Student: A tryptophan stands out on a strand of the target, a flavin reductase like domain-containing protein. How does this 84-residue minibinder meet it?

Target: MIDPQVMRDVLGHFVSGVTVVTAMGADGPVGFTCQSFSSLSLDPPLVAFAPARTSTTWPRLRDARRFCVNVLAEEQRDLSRQFARSGTDKYAGVSWAESPYGSPVLDGVVAWIDSELWAEYDGGDHTIVVARVLDLGADASRTPLLFHRGAYGLQAALLDPEG

Starting binder: MIRVVELLGIKLVPREVYIDGELRDGYAVFFKYRLDGRIWSMSIQIPRDKSDEKEILKEFAKELKERLKSPIIIKEGDYYEVLR

Modelled complex:
Amino acid sequence: MIDPQVMRDVLGHFVSGVTVVTAMGADGPVGFTCQSFSSLSLDPPLVAFAPARTSTTWPRLRDARRFCVNVLAEEQRDLSRQFARSGTDKYAGVSWAESPYGSPVLDGVVAWIDSELWAEYDGGDHTIVVARVLDLGADASRTPLLFHRGAYGLQAALLDPEG
Amino acid sequence: MIRVVELLGIKLVPREVYIDGELRDGYAVFFKYRLDGRIWSMSIQIPRDKSDEKEILKEFAKELKERLKSPIIIKEGDYYEVLR
């Protein structure tokens, strides 16, 4: 039996980036914060991420079939939090440009991966989403937002602030 | 440096919006604009039925100036439309 809190604590030592997955829905842009992004395949070009089955936003992206994975920059913590909240207008004060295939590319991101739904698989309390990459780009001058040990940024627990 | 923003369109979508922690009737207002040769969109929330273009533009300018951290000039683009 694995304690969920112990699992989160141990797994948090594997540092990750942070993404926001965005789409143009029937009533305007939608999106949600996603930390479970990974590359999957080069041929065909595939990526994966895993929304919770309780997500009220993933069904809207699924219905759009096309969406963009936005890799957030280090200064975009507030944007990450904003897209993680449910029941609010996630796009308030947000700027974006249209991707080549019609999905929002958020202003200031390190990278964007323009995608189309390929498949969904059972992942327990999450759905494993596989998406085909249609187009992509990056801004090499930007540093990514990191998630480590349950917090943003690298957590250097052994370092004394004075030295 | 002053940034020149060409406003291309405004779309008002009725929504319940959060203003000062209260959920109120209002609009999500989507702006389409050109900046540095690129077309961008931005969204703000407007309470009540503020469909007055002047007030909406003031809020857009305020938000965009804060985001760009620069002085801006807003001008209408070669084409411009308001959608409801």

Tutor: Every structure and binding verdict here comes from computation, not experiment. The tryptophan is target Trp96. The binder's third strand runs alongside it, with Ser41 and Ser43 making backbone hydrogen bonds to that target strand. Each mutant is compared with the template, the best design so far.

Student: What does Phe30Met do?

Tutor: Predicted binding is about the same, so Phe30 stays. Either side chain reaches from the second strand to target Pro29 and Trp96, suggesting that a flexible nonpolar group can stand in for the ring.

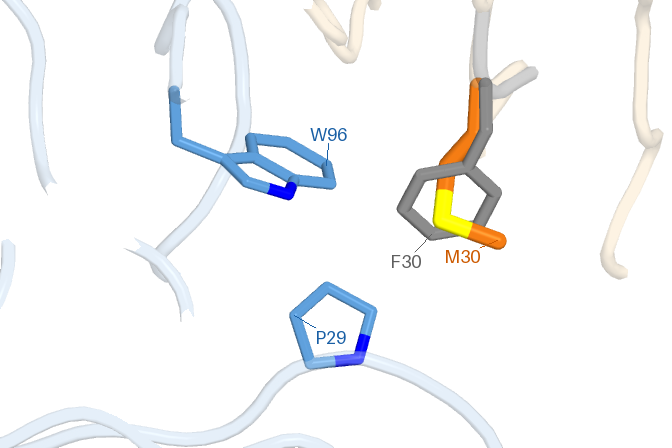
Phe30Met beside target Pro29 and Trp96, with the old side chain gray, the new one orange and target residues blue. Dashes in these pictures mark polar contacts in a single prediction; the text counts only contacts that most of the models share.

Student: And Trp40Lys?

Tutor: It outperforms in silico and becomes the template. The third-strand tryptophan lies against target Trp96, Ala97 and Asp107, whereas lysine forms a salt bridge with Asp107. A positive charge probably suits that carboxylate better than a bulky ring does.

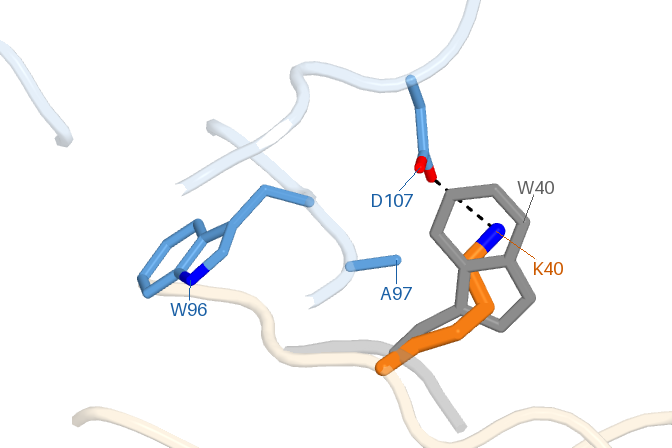
Trp40Lys with target Trp96, Ala97 and Asp107.

Student: What about Phe30Tyr?

Tutor: It is predicted to be harmless, but brings no gain and is not kept. Both rings meet target Pro29 and Trp96, and the added hydroxyl finds no evident partner.

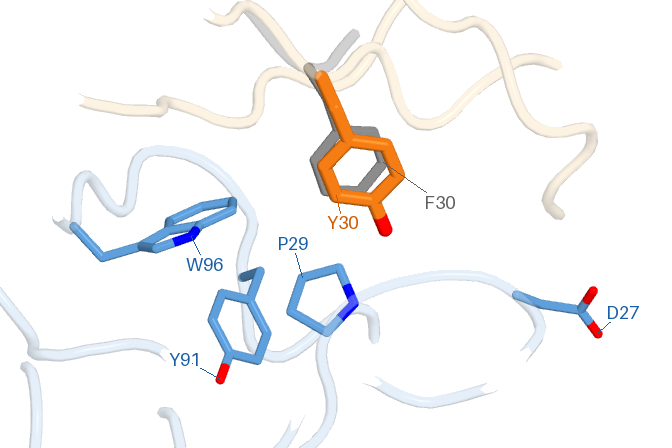
Phe30Tyr near target Pro29 and Trp96.

Student: How does Ser41Gly fare?

Tutor: Predicted binding is stronger, and the substitution is kept. Glycine retains the backbone hydrogen bond with target Trp96, although neither it nor binder Phe30 now rests against that residue. Binder Ile39 gains backbone pairing with target Glu98, and binder Lys11 reaches target Ala26 and Asp27. Removing the side chain may let the strands settle together over a longer stretch.

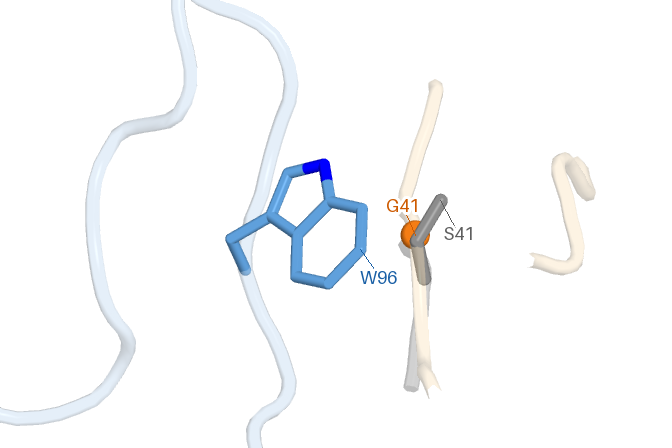
Ser41Gly beside target Trp96.

Student: What happens with Phe30Trp?

Tutor: This is expected to be a far weaker binder, so Phe30 stays. Phenylalanine covers target Gly28 and Pro29; tryptophan also reaches Asp27, and binder Arg15 comes to rest on target Asp89. Added contacts do not explain the loss, though the larger ring may fit awkwardly.

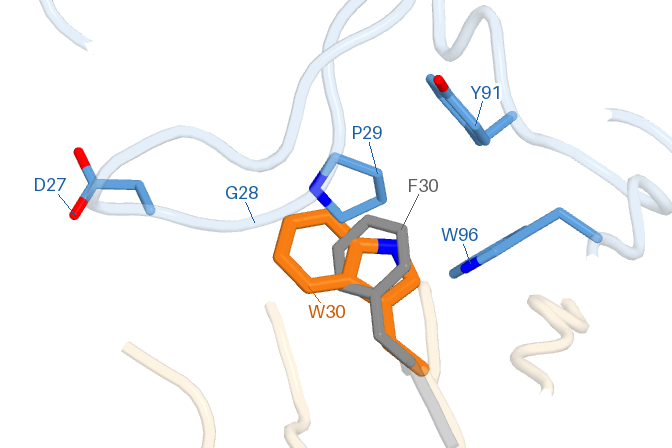
Phe30Trp with target Asp27, Gly28 and Pro29.

Student: And Met42Ala?

Tutor: It underperforms in silico and is dropped. Both residues contact target Ser95 from the third strand, but alanine presumably buries less surface.

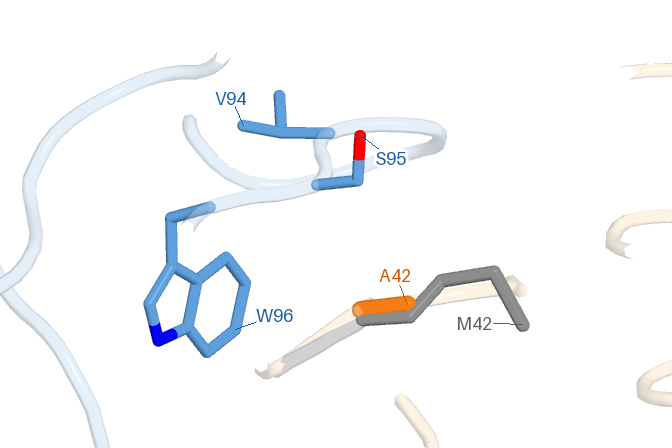
Met42Ala near target Val94, Ser95 and Trp96.

Student: What comes of Arg15Tyr/Phe30Leu?

Tutor: The pair is predicted to be very damaging and is discarded. In the template, first-strand Arg15 forms a salt bridge with target Asp89, and Phe30 covers target Gly28 and Pro29. The mutant cannot be placed reliably on the target. Losing the charge may matter, but neither substitution can be blamed alone.

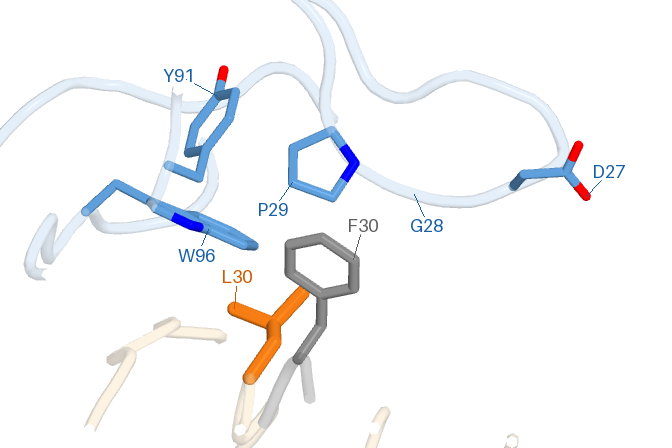
Phe30Leu near target Asp27, Gly28 and Pro29.

Student: And Lys40Tyr/Ser43His?

Tutor: Predicted binding is far weaker, so the template stands. Lys40 contacts target Ala97 and pairs with Asp107, while Ser43 nestles against target Tyr91 and Trp96. The mutant's arrangement is too uncertain to read. A lost salt bridge, crowding by histidine, or both could be responsible.

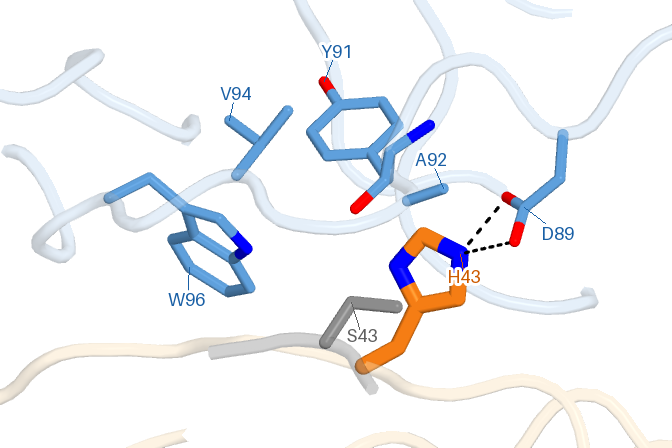
Ser43His among target Tyr91, Val94 and Trp96.

Student: What does Lys32Ile do?

Tutor: It is predicted to be harmful and is left out. The second-strand lysine only grazes target Glu98, and isoleucine only grazes target Trp96, while binder Ser43 loses its contact with that tryptophan. Perhaps a positive charge near the glutamate helps even at a distance.

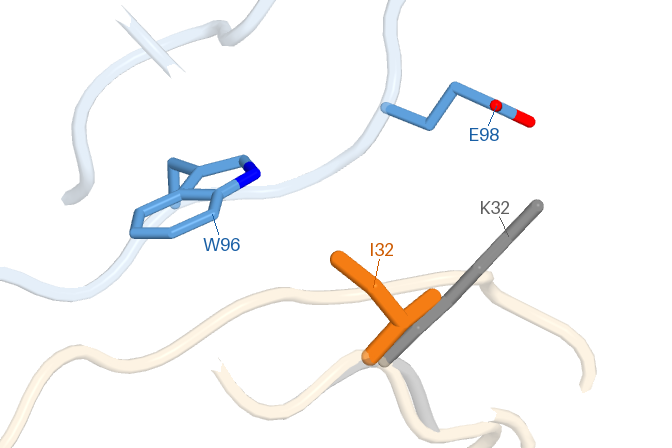
Lys32Ile with target Trp96 and Glu98.

Student: How about Gly41Val?

Tutor: It underperforms badly in silico, and Gly41 remains. Glycine pairs with the backbone of target Trp96, but valine yields no dependable complex. Since glycine also beats serine, there seems to be little room for a side chain here.

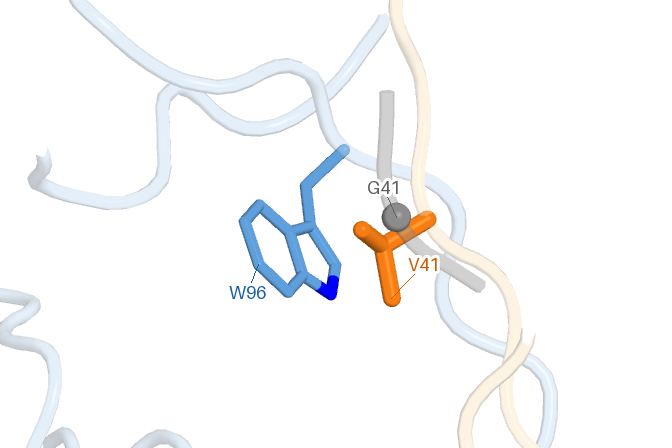
Gly41Val beside target Trp96.

Student: What about Ser43Ala/Arg67Lys?

Tutor: Together they are predicted to be advantageous, giving a new template. Ala43 loses serine's hydrogen bond to the backbone of target Tyr91, yet still touches Tyr91 and Trp96 and pairs with target Gly93 and Val94. On the binder's helix, Lys67 keeps arginine's hydrogen bond to the Gly93 backbone, but now leans on target Ser95 without bonding to it. Binder Gln45 also settles against target Asp89. A methyl group may suit the aromatic surroundings, though the credit cannot be divided.

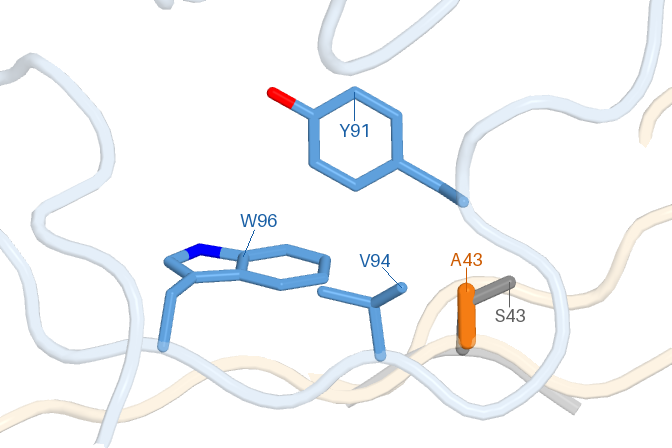
Ser43Ala among target Tyr91, Val94 and Trp96.

Student: And Met42Tyr?

Tutor: Predicted binding hardly moves, so the template is unchanged. Methionine contacts target Ser95, while tyrosine spreads across Gly93, Val94 and Ser95. Binder Val13 gains contact with target Asp27, but binder Gln45 loses its hydrogen bond to target Asp89, so the changes may cancel.

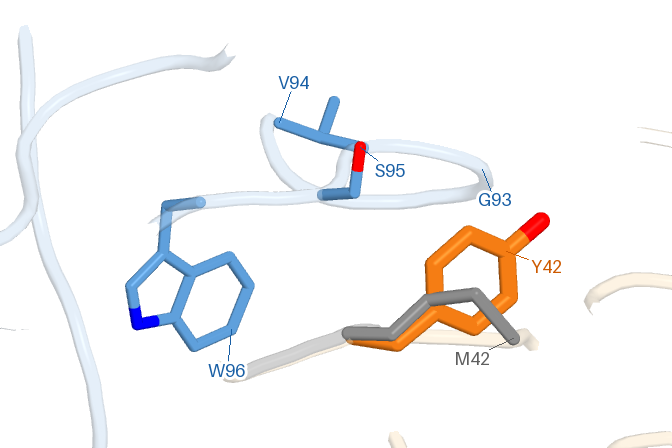
Met42Tyr along target Gly93 to Trp96.

Student: What about Met42Tyr/Gln45Asn?

Tutor: This mutant is expected to be a stronger binder and becomes the template. Tyr42 again spreads along the target strand, and binder Val13 again meets target Asp27. Third-strand Asn45 gives up glutamine's packing against target Asp89 and Ala92 but keeps the hydrogen bond to Asp89. That aspartate also gains contact with binder Val17 and a hydrogen bond from the backbone of binder Tyr18. Since Met42Tyr alone is neutral, the shorter amide appears to make the difference, at least alongside tyrosine, perhaps by letting the first strand approach.

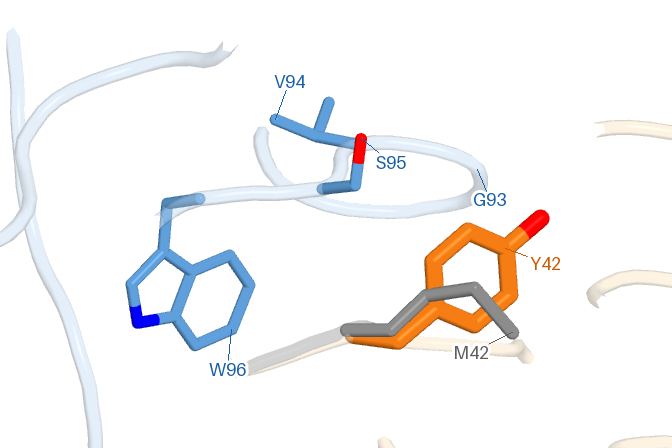
Met42Tyr in the double mutant, along target Gly93 to Trp96.

Student: How does Phe30Tyr fare on this template?

Tutor: It is predicted to be tolerated, without benefit, and Phe30 stays. Either ring covers target Gly28 and Pro29, so the hydroxyl again seems dispensable.

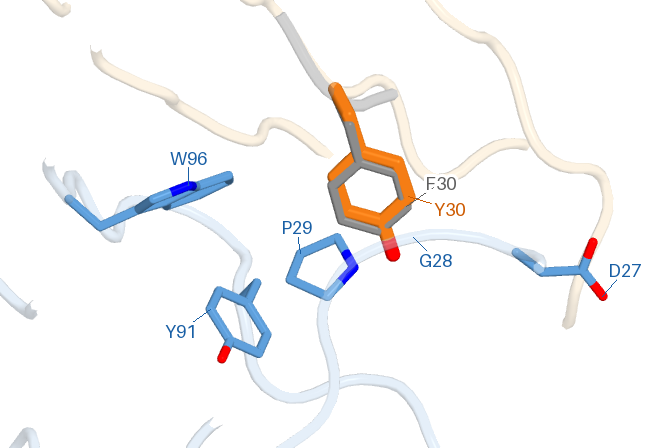
Phe30Tyr near target Gly28 and Pro29.

Student: And Tyr42Glu?

Tutor: Predicted binding is weaker, so Tyr42 is retained. Where the ring lies across target Gly93 to Ser95, glutamate merely skims the strand. It probably covers less surface, and its charge finds no partner there.

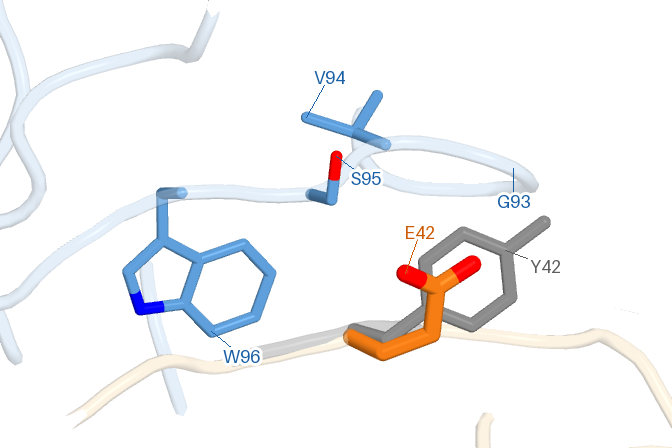
Tyr42Glu along target Gly93 to Trp96.

Student: What does Lys11Ile/Val17His do?

Tutor: It is predicted to be very harmful and is rejected. Lys11 hydrogen-bonds to the backbone of target Ala26 and touches Asp27, while Val17 meets target Asp89. Neither replacement holds a lasting contact, and binder Tyr18 loses its backbone bond to Asp89. The first strand seems to loosen from both target loops, though each substitution's share is unknown.

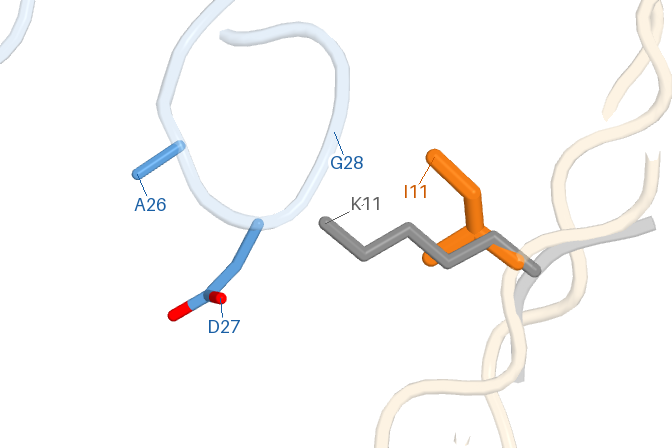
Lys11Ile near target Ala26, Asp27 and Gly28.

Student: How about Leu23Glu?

Tutor: It performs about equally in silico and is not adopted. Neither residue at this second-strand position consistently reaches the target, which probably explains the indifference.

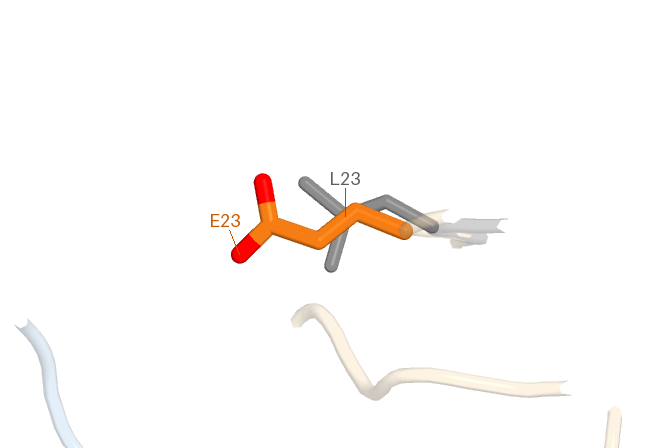
Leu23Glu, with no target residue close enough to be drawn.

Student: And Lys32Arg?

Tutor: Predicted binding is essentially unchanged, so Lys32 stays. Arginine turns a glancing contact with target Glu98 into a salt bridge. Lysine may already supply whatever benefit the positive charge offers.

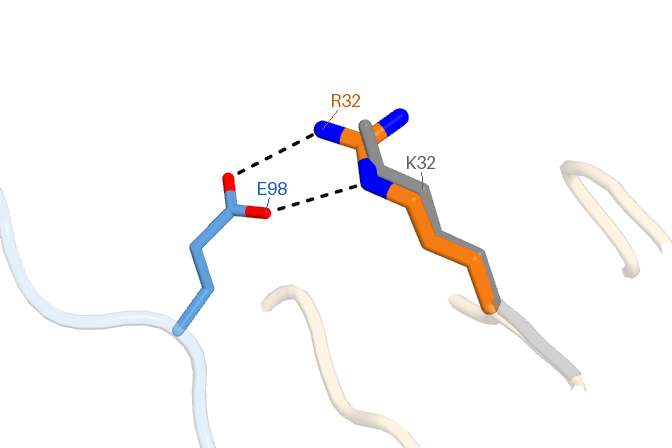
Lys32Arg beside target Glu98.

Student: Which design is best overall?

Tutor: The one carrying Trp40Lys/Ser41Gly/Met42Tyr/Ser43Ala/Gln45Asn/Arg67Lys. Its predicted binding is far stronger than the starting binder's, and its interface is modelled with confidence.

Its sequence is: MIRVVELLGIKLVPREVYIDGELRDGYAVFFKYRLDGRIKGYAINIPRDKSDEKEILKEFAKELKEKLKSPIIIKEGDYYEVLR

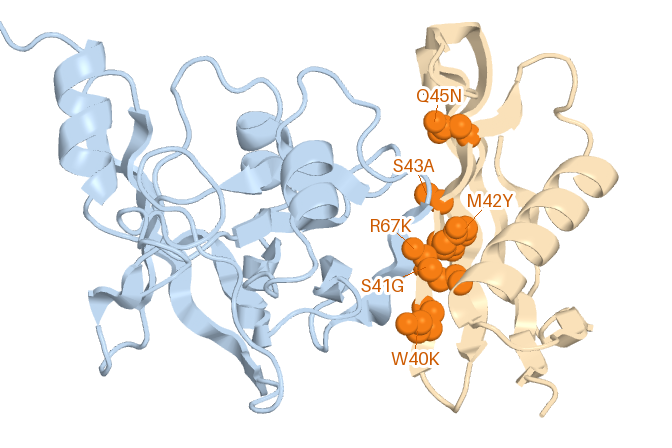
The whole final complex, with the target pale blue, the binder pale orange and side chains that differ from the start as orange spheres.

Student: So what does this target want from a binder?

Tutor: The predictions favor a strand that pairs through binder positions 39, 41 and 43 with the backbone of target Glu98, Trp96, Val94 and Gly93. Near target Trp96, they favor small residues: glycine at 41 and alanine at 43, the latter tested only with lysine at 67. Position 40 does well with a positive charge for target Asp107, and tyrosine at 42 does well alongside asparagine at 45, which bonds to target Asp89.

Around that core, they favor binder Lys11 and Val13 against the target's Ala26 and Asp27 loop, and binder Arg15, Val17 and Tyr18 against its Thr88 and Asp89 loop. Position 30 suits phenylalanine or tyrosine over target Pro29, and 32 suits a positive residue. They argue against tryptophan at 30, valine at 41, alanine or glutamate at 42, isoleucine at 32, and stripping the first strand of its loop contacts.